The site on UPF0201 protein CSUB_C1074, from Caldiarchaeum subterraneum, posed a problem of mixed chemistry. Its strands presented valine and isoleucine side chains among polar groups, so a binder had to cover hydrophobic surface without leaving the neighbouring hydrogen-bond partners unsatisfied.

Target sequence: MNLSATVTAPVNFTEDEEKVAKALLNIFPKAVLIQKGDGKVVAHVEGTAGFEKLRMIIRSRRIRNTVRALLNKGLRDNTVTFYLNKQAASVGKVSFFEEGEVMALGPITVVVETDEPKKFIEWLTE

Starting design, a 114-residue nanobody: DVQLQESGGGLVQAGGSLRLSCAASGSVSSFDNMGWWRQAPGKEREFVARISNDGDTELADSVKGRFTISIDSAENTLALQMNRLKPEDTAVYYCFAYSSRSYWGQGTQVTVSS

Predicted complex (target, then binder):
Amino acid sequence: MNLSATVTAPVNFTEDEEKVAKALLNIFPKAVLIQKGDGKVVAHVEGTAGFEKLRMIIRSRRIRNTVRALLNKGLRDNTVTFYLNKQAASVGKVSFFEEGEVMALGPITVVVETDEPKKFIEWLTE
Amino acid sequence: DVQLQESGGGLVQAGGSLRLSCAASGSVSSFDNMGWWRQAPGKEREFVARISNDGDTELADSVKGRFTISIDSAENTLALQMNRLKPEDTAVYYCFAYSSRSYWGQGTQVTVSS
């Protein structure tokens, strides 16, 4: 399964850029930061190893079915898009948003690219 | 549409050196980030090194002190100088660039014999 993601979080003028970057890395600890500036932090996530912490959090919180449904709603072609609460991530917690929800400081946007999106969703929520 | 092309791979004995280059169809200075990733047989692709447009660099722990990433503005290329190569450095090396989206090269094979 070819699998990667681009993870983007906005940095509002009242926020600390390094704290926003840390929030991303709390959920994706193997991610590589590829941009800081222009009001955002961007990271690259590679392979199933890059998603292992998120997978473990989903399992430990017993939210697999809810997450699976949400990921399927974000599936378009070979892309799966989902949104995480940036404030929850800052303390190592995972909270999902639906697309279009208004969030005061904006979400962490995760855009997954994979040649097997249904296999990815099943694996992540297994 | 950005195209990336790696060169400089090959076979080298352990302890040797190689210099990889990546040519971009656009200016290398226009990317927010460029870097190198590698994939050994049967493994997922792993991070090697990155350089941001302000010159800030990061290298993977496994290559720190041995590899150097740089941009050659005169040749419009990204470079990876690889010194003191080990058999575990054997992989296909991919050039990576980010500007609004990610771009990948086709890869160049590096093989380090003992």

All structures and outcomes described here came from computation, and none was measured at the bench. Residues are numbered sequentially along each chain, not by an antibody scheme.

In the starting model, binder N33, F96 and Y98 gathered around target I34, with Y98 also reaching target Q35 and V42. Binder D32 lay against target Q35, and binder R50 hydrogen-bonded to the backbone of target L33. From the binder's framework, W37 and F47 covered target V32, R45 formed a salt bridge with target E46, and E44 hydrogen-bonded to target T48 and A49 in a helix.

## D32I

Taken on its own, D32I appeared to favor binding in the prediction. This CDR1 residue rested against target Q35 as both aspartate and isoleucine, so the gain came without a new partner. Removing a charge that had no salt bridge to the target may have made the position cheaper to shield from water. The variant became the parent, the design on which further changes were made.

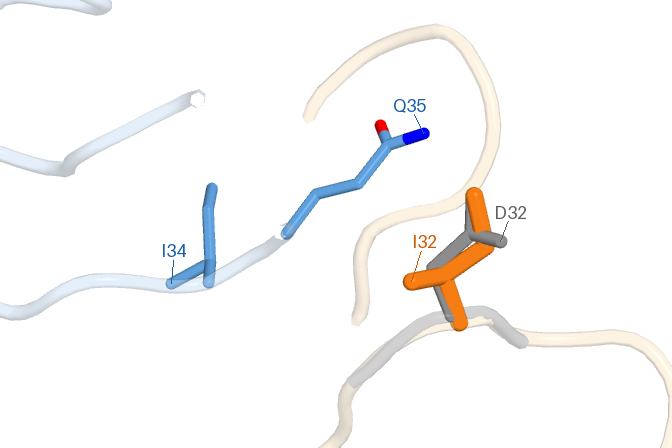
Binder change D32I beside target I34 and Q35, with the old side chain in gray, the new one in orange and target residues in blue. These views use one predicted model apiece and draw its polar contacts as dashes; the description keeps to bonds found in a majority of the models.

## S99D

With S99D, the binder was predicted to perform like the parent. The CDR3 serine had only grazed target Q35, and the aspartate made no lasting contact, which suggested that little depended on this side chain. The change was not kept.

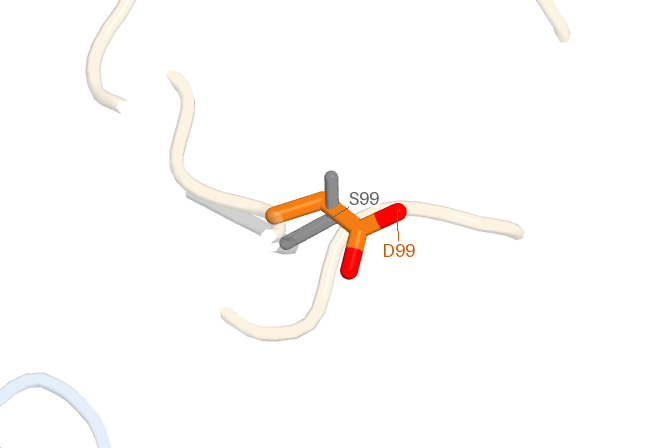
Binder change S99D, with no target residue near enough to be drawn.

## S102R

Judged against the parent, the S102R variant's modelled hold on the target was neither firmer nor looser. The CDR3 serine had just brushed target T6. Arginine hydrogen-bonded to target S4, T6, H44 and the A5 backbone, lay against A5 and H44, and formed a salt bridge with E113. Binder Y98 also gained a hydrogen bond to target Q35. The cost of desolvating and ordering a flexible side chain may have cancelled these additions, and the parent retained serine.

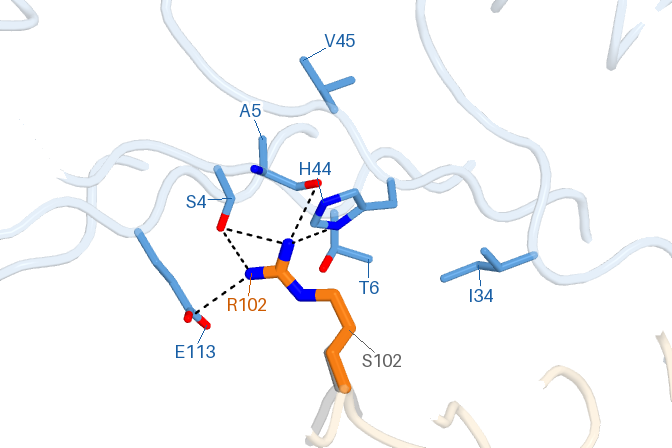
Binder change S102R among target S4, A5, T6, I34, H44, V45 and E113.

## F96V

F96V brought no appreciable change in predicted binding. Shrinking this CDR3 residue removed its contact with target I34, and the pose shifted. Binder N33 gained packing and a hydrogen bond with target Q35, and binder R50 reached target I34, while binder E44 lost its contact with target G47 and its hydrogen bonds to T48. The gains plausibly offset the losses. Phenylalanine stayed.

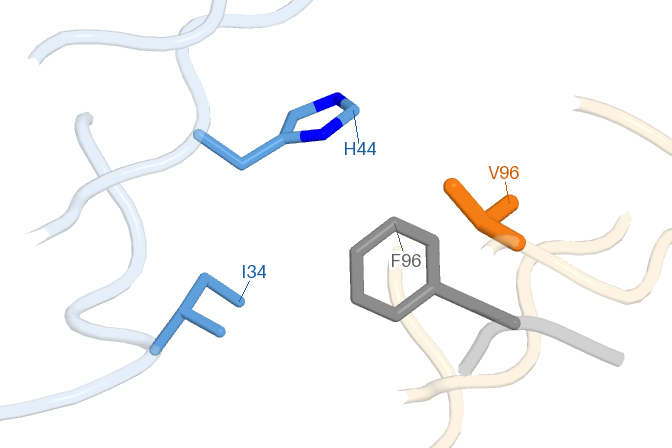
Binder change F96V near target I34 and H44.

## N33Y

For N33Y, computed binding deteriorated sharply relative to the parent. Both side chains at this CDR1 position touched target I34, so the contacts did not explain the drop. A ring may simply have been too bulky this close to the strand. The variant was dropped.

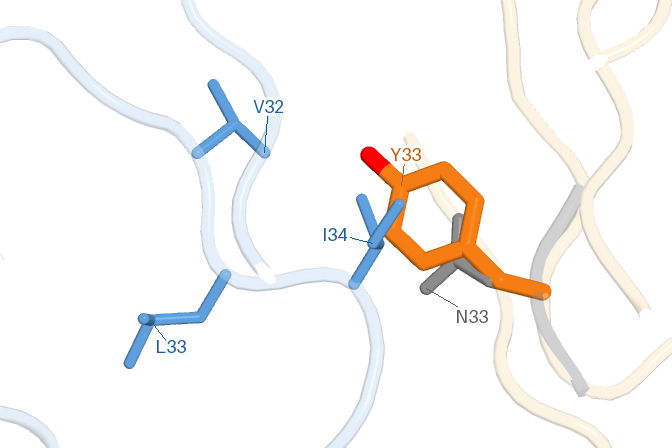
Binder change N33Y alongside target V32, L33 and I34.

## R50K + S100A

Taken together, R50K + S100A appeared to favor binding in the model. In CDR2, lysine preserved the arginine's hydrogen bond to the target L33 backbone and added contact with target V32, a pairing that suits an amine on a hydrocarbon stem. Binder position 100, in CDR3, had no stable contact as serine or alanine. The contacts pointed toward the lysine, but neither change was tested alone. Both passed into the new parent, joining D32I.

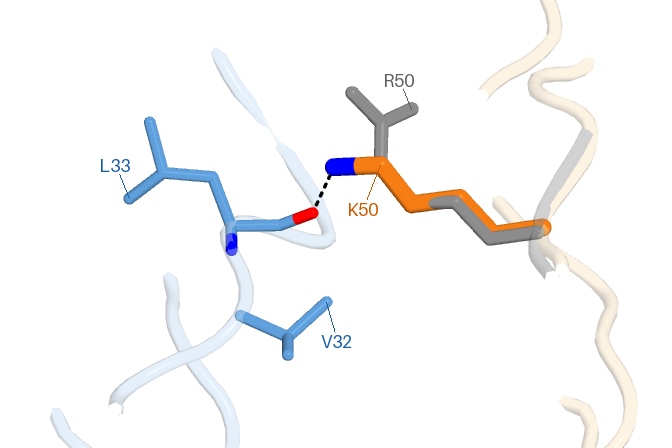
Binder change R50K next to target V32 and L33.

## I32R + N33Q

With I32R + N33Q, the binder was expected to underperform the parent. The CDR1 residues kept their respective contacts with target Q35 and I34. Arginine added a salt bridge to target D38, and glutamine a hydrogen bond to the target L33 backbone. These bonds offered no explanation for the loss, although longer side chains could have been harder to accommodate. Neither change was kept.

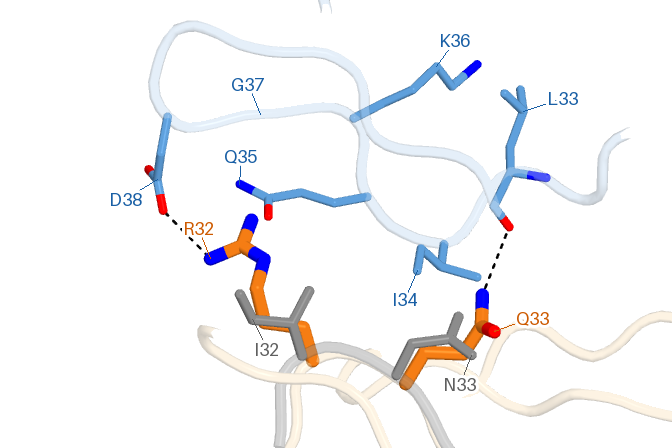
Binder changes I32R + N33Q along target L33 through D38.

## I32N + N33T

Compared with the parent, the I32N + N33T variant had a firmer predicted hold on the target. Asparagine met target Q35, as isoleucine had. Threonine kept the contact with target I34 and added a hydrogen bond to its backbone. A short side chain bearing both a methyl and a hydroxyl seemed well suited to that mixed surface, though its contribution could not be separated from the asparagine's. This variant became the parent.

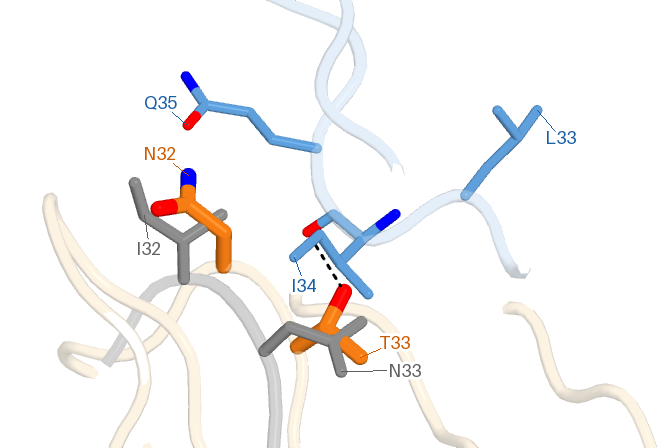
Binder changes I32N + N33T beside target L33, I34 and Q35.

## N32S + Y98L

N32S + Y98L gave a far worse predicted binder. In the parent, binder N32 touched target Q35, and the CDR3 tyrosine spanned target I34, Q35 and V42. The variant could not be placed reliably on the target, leaving its contacts unknown. Loss of the broad ring was a plausible cause, but the pair did not isolate it. The parent stood.

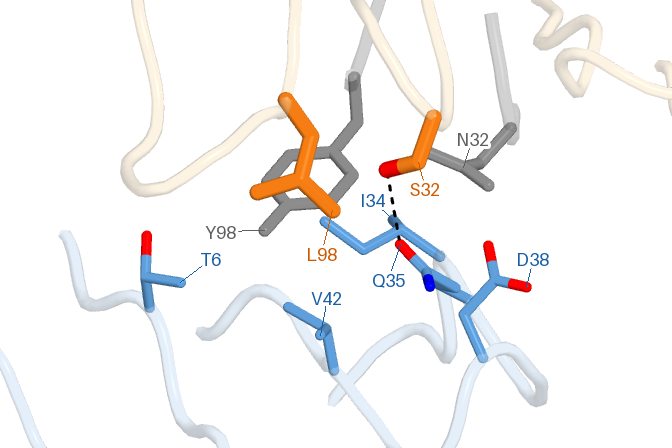
Binder changes N32S + Y98L with target T6, I34, Q35, D38 and V42.

## T33V + Y98N

For T33V + Y98N, modelled binding fell far below that of the parent, and no trustworthy pose emerged. Valine lacked the hydroxyl of binder T33, which had bonded to the target I34 backbone, while asparagine put a small polar group where tyrosine had covered target I34 and V42. Either loss could have mattered, and both changes were discarded.

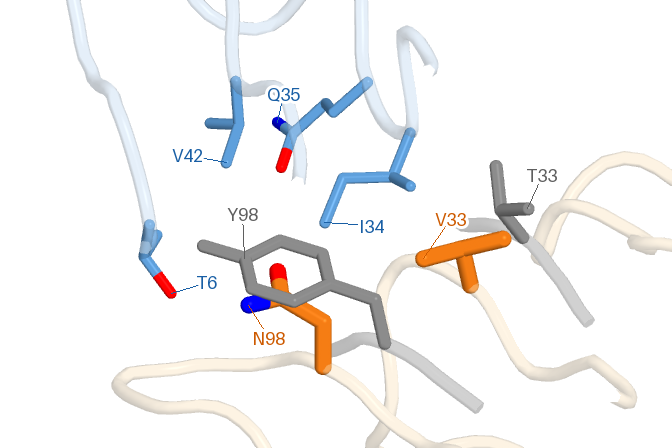
Binder changes T33V + Y98N with target T6, I34, Q35 and V42.

## Y98M

On its own, Y98M appeared to disfavor binding strongly in the prediction, and the pose was again uncertain. Here replacing the tyrosine was enough to cause the decline. Since methionine is also hydrophobic, the surface formed by target I34, Q35 and V42 probably needed something more specific, such as the breadth and rigidity of a ring. Tyrosine was retained.

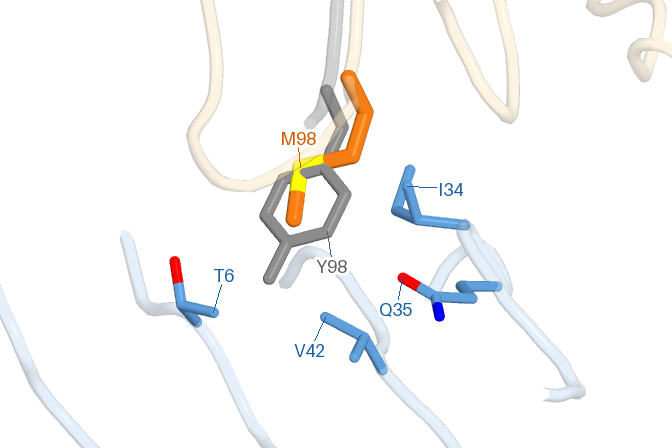
Binder change Y98M near target T6, I34, Q35 and V42.

## F96L + S102N

With F96L + S102N, the binder was computed to underperform the parent by a wide margin. Leucine lost the phenylalanine's contact with target I34, while asparagine exchanged the serine's faint touch on target T6 for a hydrogen bond to target H44. The new bond may have been poor compensation for lost hydrophobic packing, but the individual effects were not resolved. Neither CDR3 change was kept.

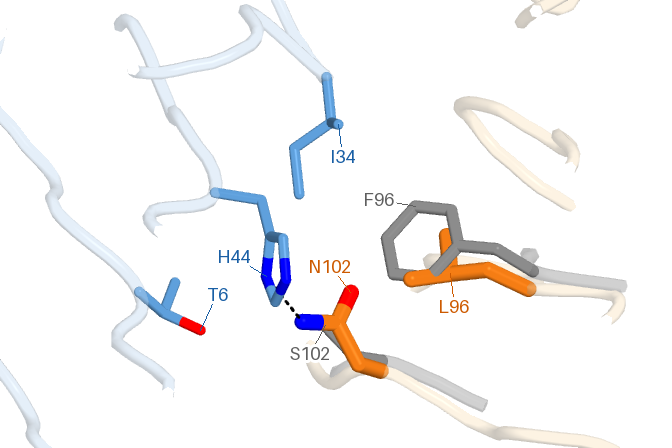
Binder changes F96L + S102N near target T6, I34 and H44.

## N32V + F96V

Judged against the parent, the N32V + F96V variant's predicted hold was much looser. Binder position 32 still met target Q35, but position 96 lost target I34 and the pose moved. Binder E44 lost its packing against target T48 and its bond to the A49 backbone, and binder K50 lost its bond to the target L33 backbone. F96V had been neutral in an earlier parent, so the difference could have come from N32V or from the changes adopted since. Notably, binder N33 and R50, which had gained contacts then, had both been replaced. The variant was set aside.

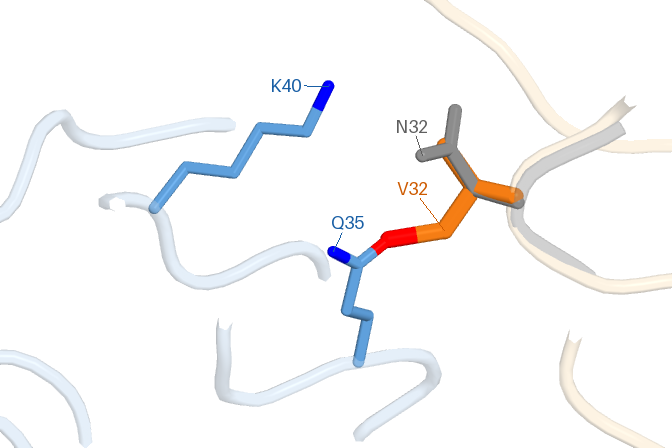
Binder change N32V near target Q35 and K40, with the old binder superimposed on the new pose.

## K50Y

K50Y produced a much poorer binder in the calculation. Like lysine, tyrosine contacted target V32 and hydrogen-bonded to the target L33 backbone, so the contacts left the result unexplained. Because arginine and lysine had both served here, this CDR2 position may have preferred flexibility or positive charge. Lysine stayed.

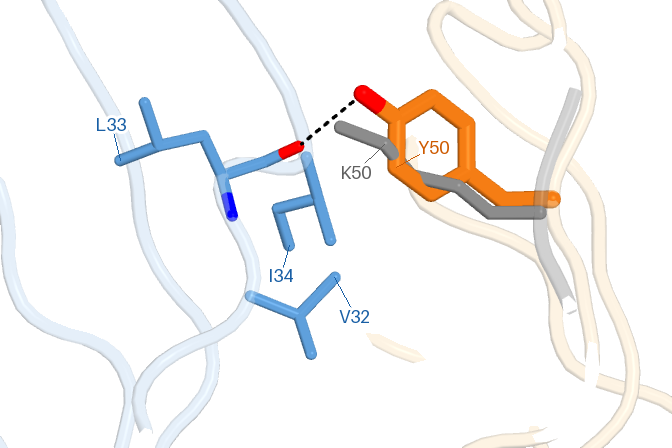
Binder change K50Y beside target V32, L33 and I34.

## F96I

For F96I, predicted binding deteriorated greatly relative to the parent. Isoleucine lost target I34 and only skimmed target H44. Binder Y98 left target Q35 and V42 for H44, binder N32 traded packing for a hydrogen bond with target Q35, and binder W104 reached target E46. In this parent, the phenylalanine may have helped to position the tyrosine, and it was retained.

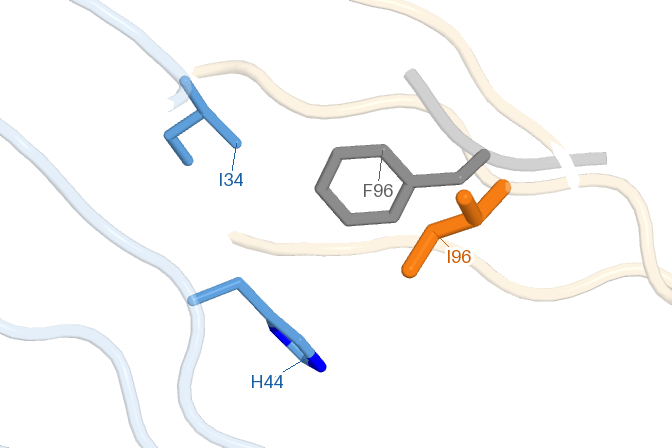
Binder change F96I near target I34 and H44.

## N32W + K50Y

Taken as a pair, N32W + K50Y appeared to disfavor binding in the model. Tryptophan extended the contact with target Q35 to G37 and D38, while tyrosine stayed against target V32 but lost the bond to the L33 backbone. The decline was milder than with K50Y alone, so the tryptophan's added surface may have compensated in part. The parent was unchanged.

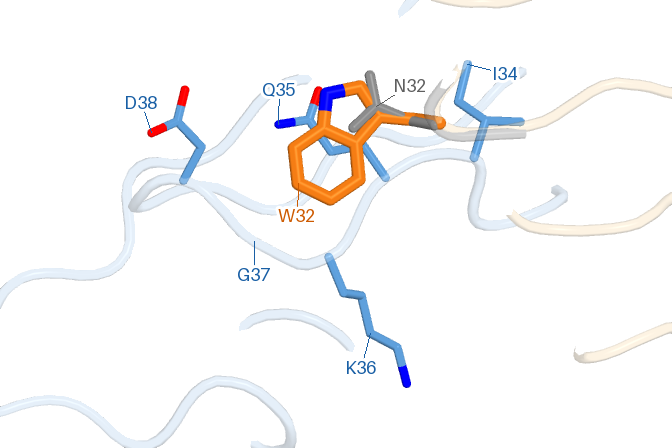
Binder change N32W along target I34 through D38.

## N32P

With N32P, the binder was predicted to underperform the parent. Proline lay against target Q35 just as asparagine had, so the contacts gave no reason. Its constrained backbone and missing amide hydrogen may have disturbed CDR1. The change was not kept.

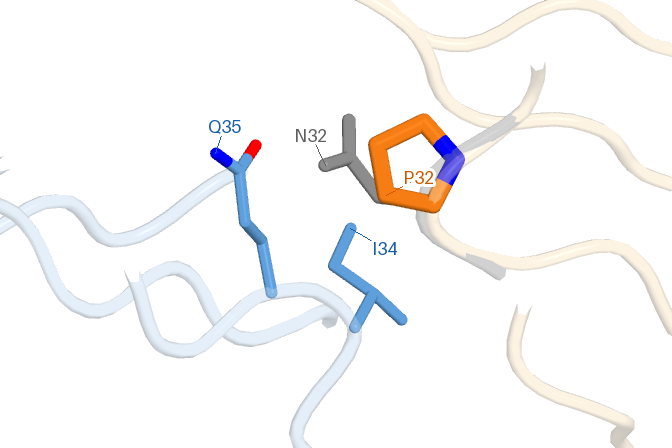
Binder change N32P beside target I34 and Q35.

## What the predictions favored

The best design was the I32N + N33T variant, which carried D32N + N33T + R50K + S100A relative to the start. It was predicted to bind far better than the starting design, with a confidently modelled interface.

Final sequence: DVQLQESGGGLVQAGGSLRLSCAASGSVSSFNTMGWWRQAPGKEREFVAKISNDGDTELADSVKGRFTISIDSAENTLALQMNRLKPEDTAVYYCFAYSARSYWGQGTQVTVSS

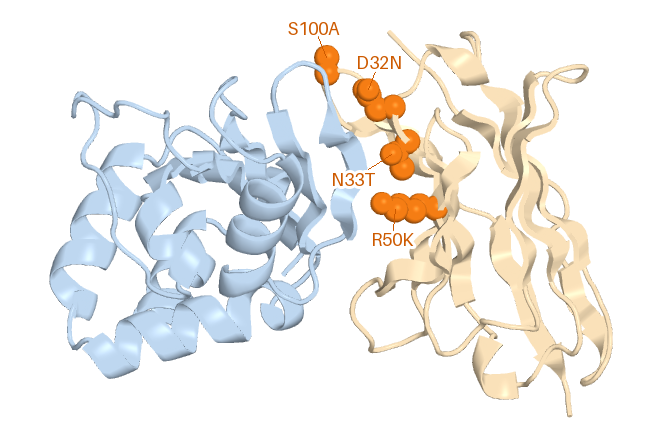
The whole final complex, with the target in pale blue, the binder in pale orange and side chains that differ from the start as orange spheres.

The predictions favored aromatic cover around target I34, supplied by binder Y98 and F96. Every variant lacking Y98 fared far worse, as did every variant of the final parent with an aliphatic residue at 96. Beside these rings, the models favored side chains that combined packing with a hydrogen bond to the target backbone: a compact threonine at binder position 33 and a flexible, positive lysine at 50. Tyrosine was disfavored at both.

Binder position 32 accepted uncharged isoleucine or asparagine against target Q35, but proline was disfavored. Binder framework residues W37, F47, E44 and R45 provided aromatic contact with target V32, hydrogen bonds to the helix and the salt bridge to target E46, though they were never varied. Reaching for extra polar partners from binder positions 32 and 102 brought no predicted gain in the variants tried, so the models favored preserving the close fit along target V32 to Q35 over extending the interface.